# Nanobody design against a Chloroflexota luciferase domain-containing protein

The target was a luciferase domain-containing protein from Chloroflexota.

Target sequence: MSVLNAQNQITAAVLSWEGASAVPHRFGGTEYRLGQRELGHIHGDHLVDIPFPSKVRAEIVAAGEAAPHHILPESGWVSFYLREASDIPRAIALLERSYHIALQQRRRRSSAESGS

Starting nanobody, numbered sequentially along the chain: DVQLVESGGGLVQAGGSLGLSCAASGTTLEVIRAGWYRQAPGKQREMVATSLSEELLRYADSAKGRFTISRDNAKNTVYLQMNSLKPEDTAVYYCNYVYQVNYYTVDRYWGQGTQVTVSS

Backbone model:
Amino acid sequence: MSVLNAQNQITAAVLSWEGASAVPHRFGGTEYRLGQRELGHIHGDHLVDIPFPSKVRAEIVAAGEAAPHHILPESGWVSFYLREASDIPRAIALLERSYHIALQQRRRRSSAESGS
Amino acid sequence: DVQLVESGGGLVQAGGSLGLSCAASGTTLEVIRAGWYRQAPGKQREMVATSLSEELLRYADSAKGRFTISRDNAKNTVYLQMNSLKPEDTAVYYCNYVYQVNYYTVDRYWGQGTQVTVSS
């Protein structure tokens, strides 16, 4: 099951975020980044994989918002399957959470490196 | 090239309402994200509301429950309905558009701003 044009729509949405970029991912997919930090990636029009800190990942899975990663189920990654059109904004919202966490962690890391 | 025209600002009494609009011209590219930002004197510009789609909307805490962003993609226009206005909403309000140029590239445009003044 997939959602027509999901990869294009999700990619456009991510690129709209300040500092976010997209590069090719294996098998014709797209990987999303903030600097060198991966925000997530999409496989075709059917699957988005997104990394989170362990507490956030646990919350997302417990809330039923995404599944454990399809290959690495004990990691901080989740898998979000695109089955209907309304899943596109849900996938974008999850990626946006990853983006804001990445922004916050970048600020903390920059402060720590300057302070040391 | 792309030109953004804001309208609807002005002077209003506290508790009143204003509707802002921002129409884009000069391109056939589809807008992927539209938003409203504001800057009060002596303060940094802050996000008020953004629309990635008609269903994916974000609001600043100060705007939630009082302001509503909406889009008309056929007219390339984004709106901000502002209700229950307070003096602290006084600012220049700017619209912002993001267009996809190609698969990996976007361009960003800002309006010139419209003044909103809320008197007590």

All structures and binding effects were computed rather than measured.

## 1. Y103L/Y104L

In the binder's CDR3, Tyr103 contacted target Asn8 and hydrogen-bonded to Thr11 and Thr30, while Tyr104 lay against the target strand at Ala22, Val23 and Pro24. Compared with the starting design, Y103L/Y104L was predicted to produce far looser binding. The complex could not be placed reliably, perhaps because leucine offers neither a flat ring nor a hydroxyl.

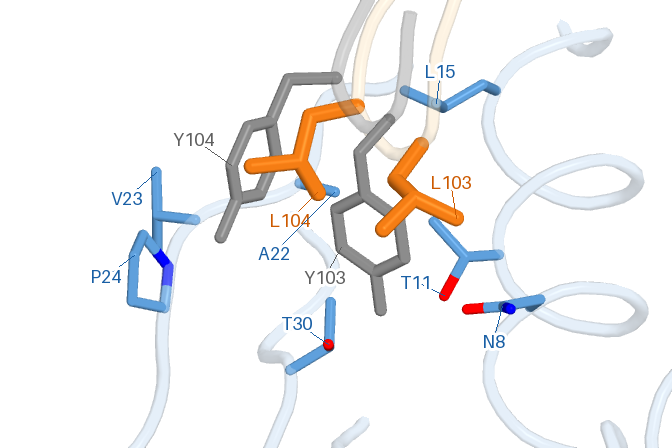
Y103L/Y104L near target Thr11, Thr30 and Ala22 to Pro24, with old side chains gray, new ones orange and target residues blue. In every panel, a dashed line is a polar contact in that particular model; some don't hold up in repeat predictions, and the text doesn't count them.

## 2. Y103I/Y104L

The same tyrosines became isoleucine and leucine. Relative to the working design, still the starting sequence, this seemed to strongly disfavor modelled complex formation. The binding geometry was again unresolved, suggesting that hydrophobicity alone was insufficient at one or both positions.

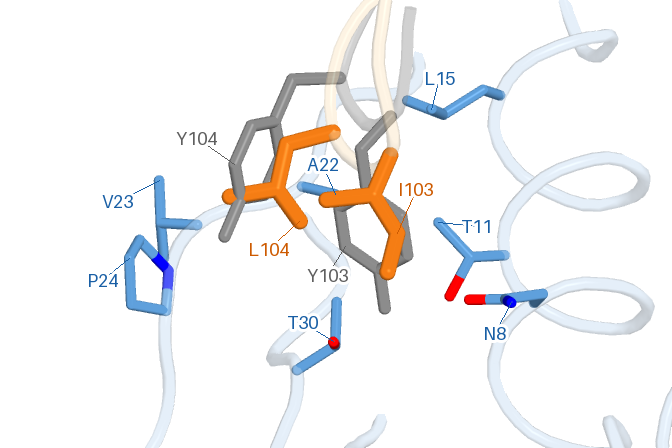
Y103I/Y104L near target Thr11, Thr30 and Ala22 to Pro24.

## 3. E30R

Binder Glu30, in CDR1, had no persistent target contact. The E30R variant was predicted to bind better and became the working design. Arg30 only grazed target Ala12, so the contacts did not explain the gain, although the charge reversal may have contributed.

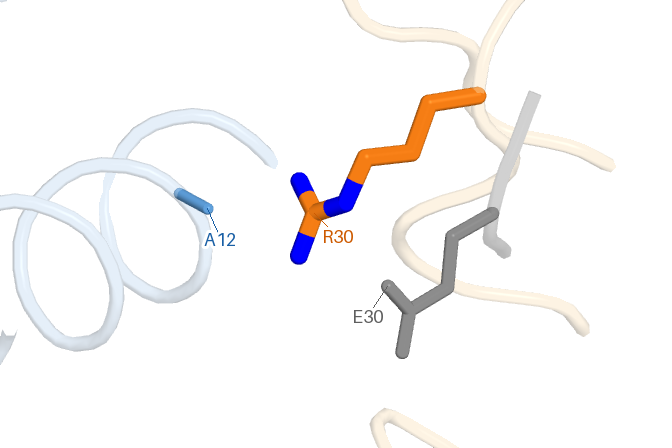
E30R beside target Ala12.

## 4. I32W/Y103T

Ile32 in CDR1 rested on the target helix at Ala12 and Ser16, and Tyr103 bridged target Thr11 and Thr30. I32W/Y103T was predicted to reduce affinity sharply. No dependable arrangement emerged. Tryptophan may have crowded the helix, or threonine's hydroxyl may have fallen short of tyrosine's partners.

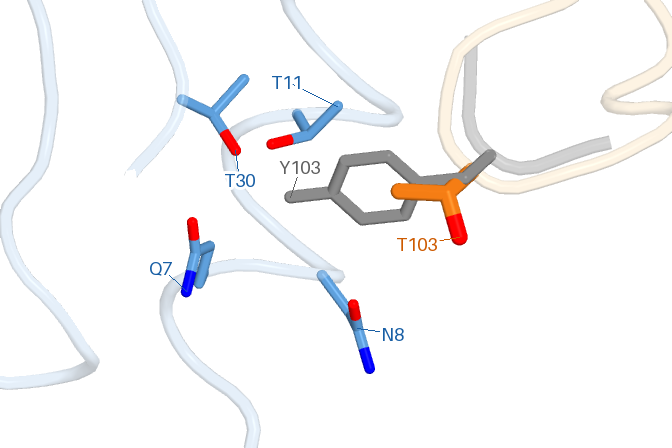
Y103T near target Asn8, Thr11 and Thr30.

## 5. L56M/Y103N

Leu56 in CDR2 touched Pro89 and Ile92 on another target helix, while Tyr103 held its threonine hydrogen bonds. L56M/Y103N produced much looser predicted binding than the working design. Met56 retained leucine's contacts, but Asn103 merely brushed target Thr11 and Leu15. This suggested that a short polar group could not replace tyrosine, although neither substitution was isolated.

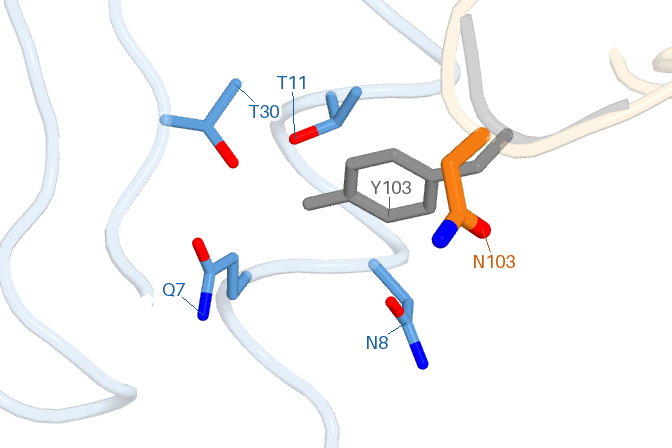
Y103N near target Asn8, Thr11 and Thr30.

## 6. L56I/Q100R

Leu56 lay against target Pro89 and Ile92, and Gln100 in CDR3 made only glancing contact with target Ala12 and Leu15. L56I/Q100R seemed to favor complex formation in the prediction, and both substitutions were carried forward. Ile56 kept only Pro89, whereas Arg100 lay along Ala12 and hydrogen-bonded to Asn8, including its backbone. Arginine's reach and hydrogen-bond donors offered a plausible explanation, but its effect was not tested separately.

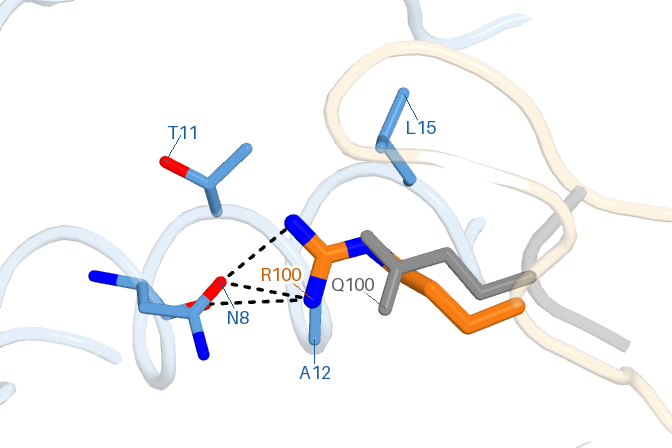
Q100R near target Asn8 and Ala12.

## 7. Y104I

Binder Tyr104 covered target Ala22, Val23 and Pro24. The Y104I variant was expected to bind far worse than the working design. Its orientation was uncertain, but this single substitution established the position's sensitivity. Aromatic rings often stack well on proline, and a branched aliphatic chain probably covered this strand poorly.

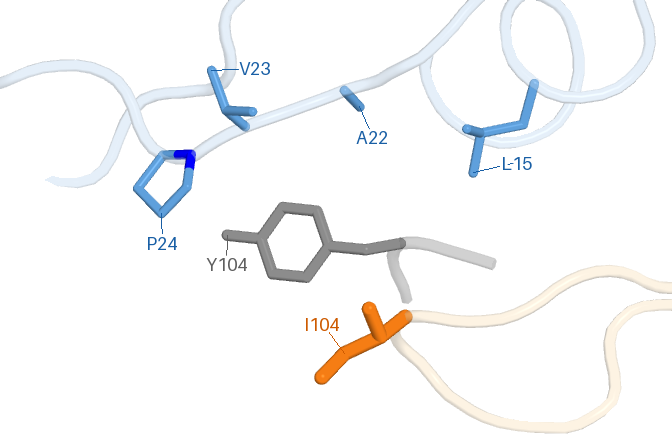
Y104I laid onto the earlier design's pose, near target Ala22, Val23 and Pro24.

## 8. R108K

Arg108 in CDR3 hydrogen-bonded to the backbone of target Leu15, Ser16 and Trp17, where the helix gave way to a loop. R108K was predicted to reduce affinity. Lys108 made only marginal contact from Leu15 to Gly19, without those bonds. Since the charge was conserved, the site probably depended on the guanidinium group's ability to engage several carbonyls at once.

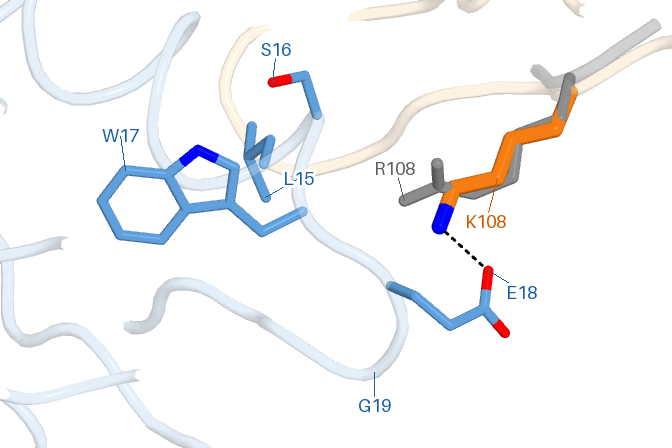
R108K near target Leu15 to Gly19.

## 9. I32R

Binder Ile32 sat against target Ala12 and Ser16. Compared with the working design, I32R was predicted to produce far looser binding. The complex had no reliable geometry. A long, charged side chain was probably hard to accommodate against these small helix residues.

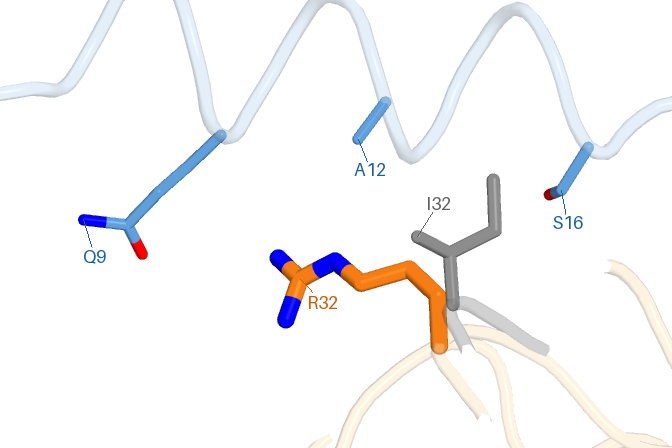
I32R laid onto the earlier design's pose, near target Gln9, Ala12 and Ser16.

## 10. Y103L

Binder Tyr103 leaned on target Thr11 and hydrogen-bonded to it and to Thr30. Relative to the working design, Y103L alone seemed to strongly disfavor modelled complex formation. Leu103 only skimmed target Asn8, Thr11 and Leu15. Losing this tyrosine was therefore sufficient for a large penalty, presumably because its ring positioned the hydroxyl between the threonines.

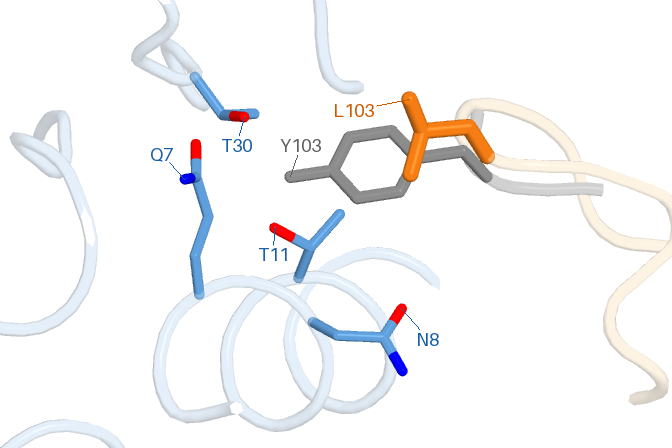
Y103L near target Asn8, Thr11 and Thr30.

## 11. L52Y/I56L

In CDR2, Leu52 contacted target Ala13 and Ile92, and Ile56 contacted Pro89. The L52Y/I56L variant was predicted to bind better and became the working design. Tyr52 kept the nonpolar contacts and added hydrogen bonds to target Trp17 and Glu96, while the restored Leu56 still touched Pro89. Binder Arg33 lost a hydrogen bond to the target's Ser16 backbone. Tyrosine plausibly suited this partly polar site, although the gain belonged to the pair.

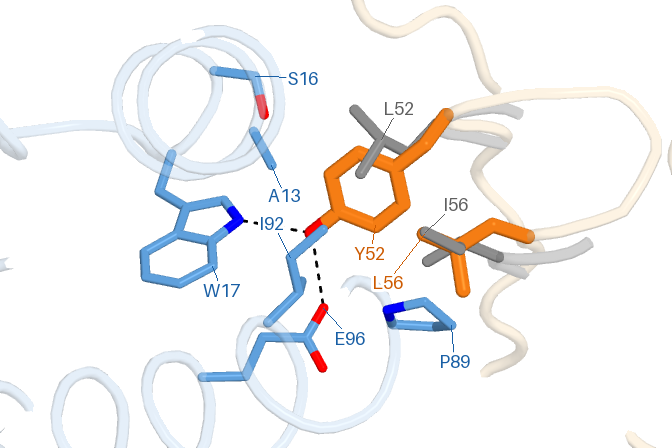
L52Y/I56L near target Ala13, Trp17, Pro89, Ile92 and Glu96.

## 12. Y52I/Y103F

Binder Tyr52 hydrogen-bonded to target Trp17 and Glu96, and Tyr103 to Thr11 and Thr30. Y52I/Y103F was predicted to reduce affinity greatly. Ile52 scarcely reached Ser16 and Trp17, while Phe103 lay against Gln7, Asn8, Thr11 and Thr30 without hydrogen bonding. Binder Arg33 regained its backbone bond and Arg108 formed a salt bridge with target Glu18, but these did not compensate. The missing hydroxyls probably mattered, though their contributions could not be separated.

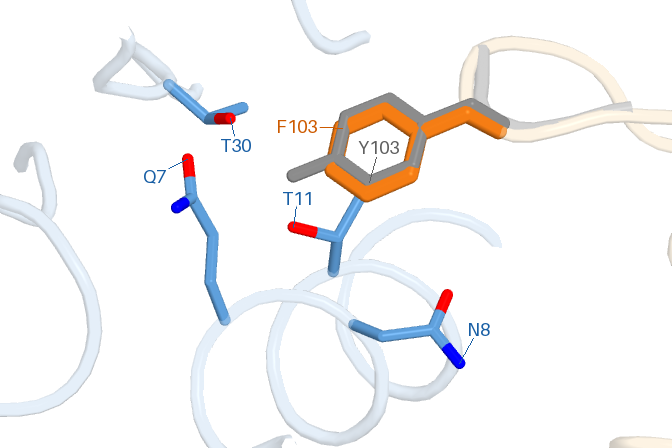
Y103F near target Gln7, Asn8, Thr11 and Thr30.

## 13. L56V/Y104R

Binder Leu56 touched target Pro89, and Tyr104 covered Ala22 to Pro24. L56V/Y104R produced much looser predicted binding than the working design. Val56 contacted Ile88 and Pro89, but Arg104 only brushed Leu15 and the strand. Although binder Arg33 regained its backbone bond, Tyr52 lost its hydrogen bond to Glu96, Arg58 its packing against Glu96, and Tyr103 its bond to Thr11. A poor fit of arginine on the nonpolar strand may have unsettled the wider interface.

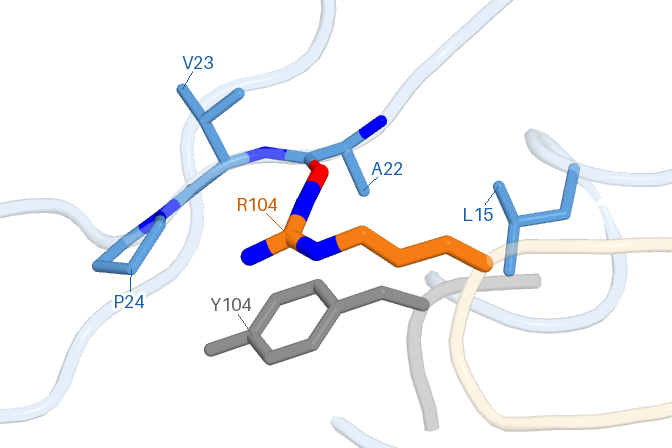
Y104R near target Leu15 and Ala22 to Pro24.

## 14. L56G/R108F

Binder Leu56 met target Pro89, and Arg108 bonded to the backbone from Leu15 to Trp17. L56G/R108F seemed to strongly disfavor complex formation in the prediction. No trustworthy placement was obtained. Phenylalanine cannot donate arginine's hydrogen bonds and glycine has no side chain to offer Pro89, so either could have contributed.

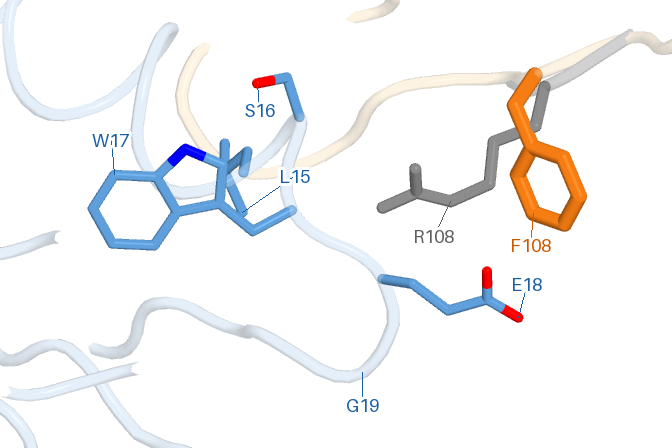
R108F laid onto the earlier design's pose, near target Leu15 to Gly19.

## 15. R33P/Y52D

Arg33 in CDR1 rested against target Ser16, and Tyr52 linked Ala13, Trp17, Ile92 and Glu96. The R33P/Y52D variant was expected to bind far worse than the working design. Its binding mode was unresolved. Proline may have distorted the binder's backbone, while aspartate would have brought negative charge near Glu96.

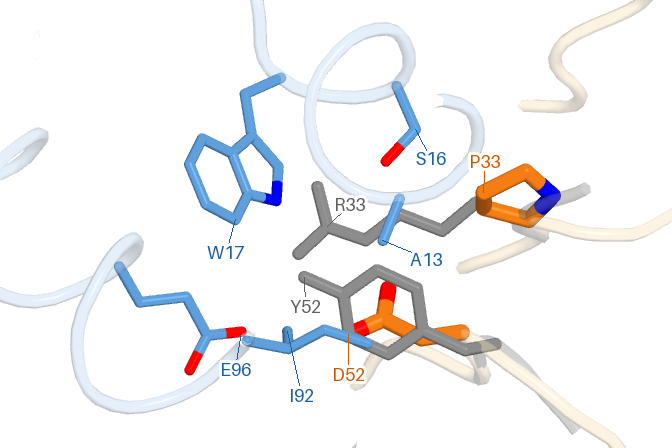
R33P/Y52D laid onto the earlier design's pose, near target Ser16, Trp17 and Glu96.

## 16. Y52R/Y103I

Binder Tyr52 bonded to target Trp17 and Glu96, and Tyr103 to Thr11 and Thr30. Y52R/Y103I was predicted to reduce affinity severely. The complex could not be positioned with confidence. Because every earlier variant lacking Tyr103 had also fared poorly, this said little about Arg52 itself.

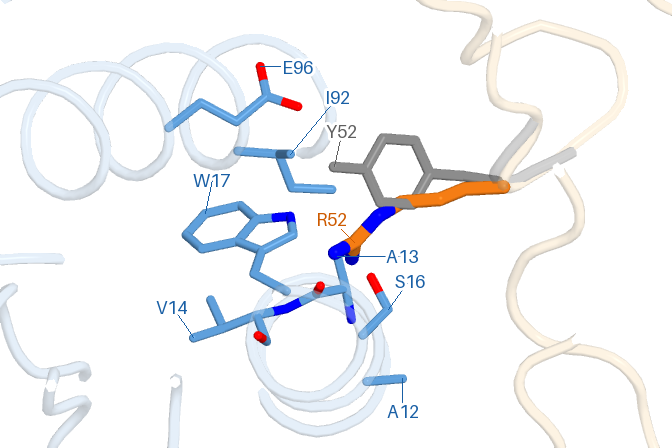
Y52R laid onto the earlier design's pose, near target Ala13, Trp17, Ile92 and Glu96.

## 17. I32V

Binder Ile32 contacted target Ala12 and Ser16. Compared with the working design, I32V was predicted to produce roughly equivalent binding, and isoleucine was retained. Val32 kept Ala12 but not Ser16, and binder Tyr52 lost contact with target Ile92. A compact hydrophobic side chain against Ala12 appeared to be sufficient.

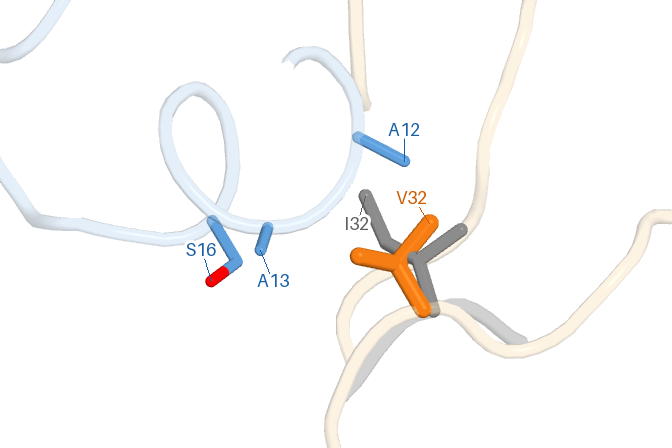
I32V near target Ala12, Ala13 and Ser16.

## The final design and the target's preferences

The best design was variant 11, which differed from the start by E30R/L52Y/Q100R. It had a confidently modelled interface and was predicted to bind far better than the starting nanobody.

Final sequence: DVQLVESGGGLVQAGGSLGLSCAASGTTLRVIRAGWYRQAPGKQREMVATSYSEELLRYADSAKGRFTISRDNAKNTVYLQMNSLKPEDTAVYYCNYVYRVNYYTVDRYWGQGTQVTVSS

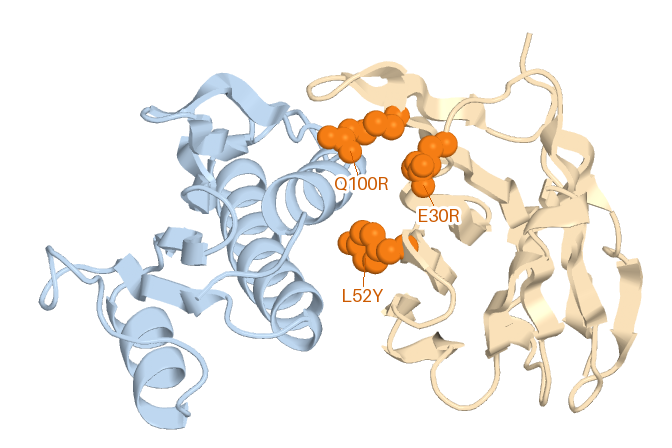
The final complex, with the target pale blue, the binder pale orange and side chains that differ from the start as orange spheres.

The predictions favored a CDR3 anchored by Tyr103 between target Thr11 and Thr30, Tyr104 over the Ala22 to Pro24 strand, and Arg108 against the backbone from Leu15 to Trp17. They also favored a compact hydrophobic residue at binder position 32, either isoleucine or valine, and arginine at position 30, for reasons that remained unclear. Tyr52, bonding to target Trp17 and Glu96, and Arg100, bonding to Asn8, were supported only in paired substitutions. Leucine or isoleucine at position 56 could meet target Pro89. Binder Arg33 and Val98 against Ser16, Val106 against Leu15 and the Arg58 salt bridge to Glu96 completed the interface, but were never tested individually.

The predictions argued most directly against aliphatic replacements for Tyr103 or Tyr104, arginine at position 32 and lysine at position 108. Overall, they favored aromatic and guanidinium groups that combined close surface contact with well-placed hydrogen bonds, which hydrophobicity or charge alone did not reproduce.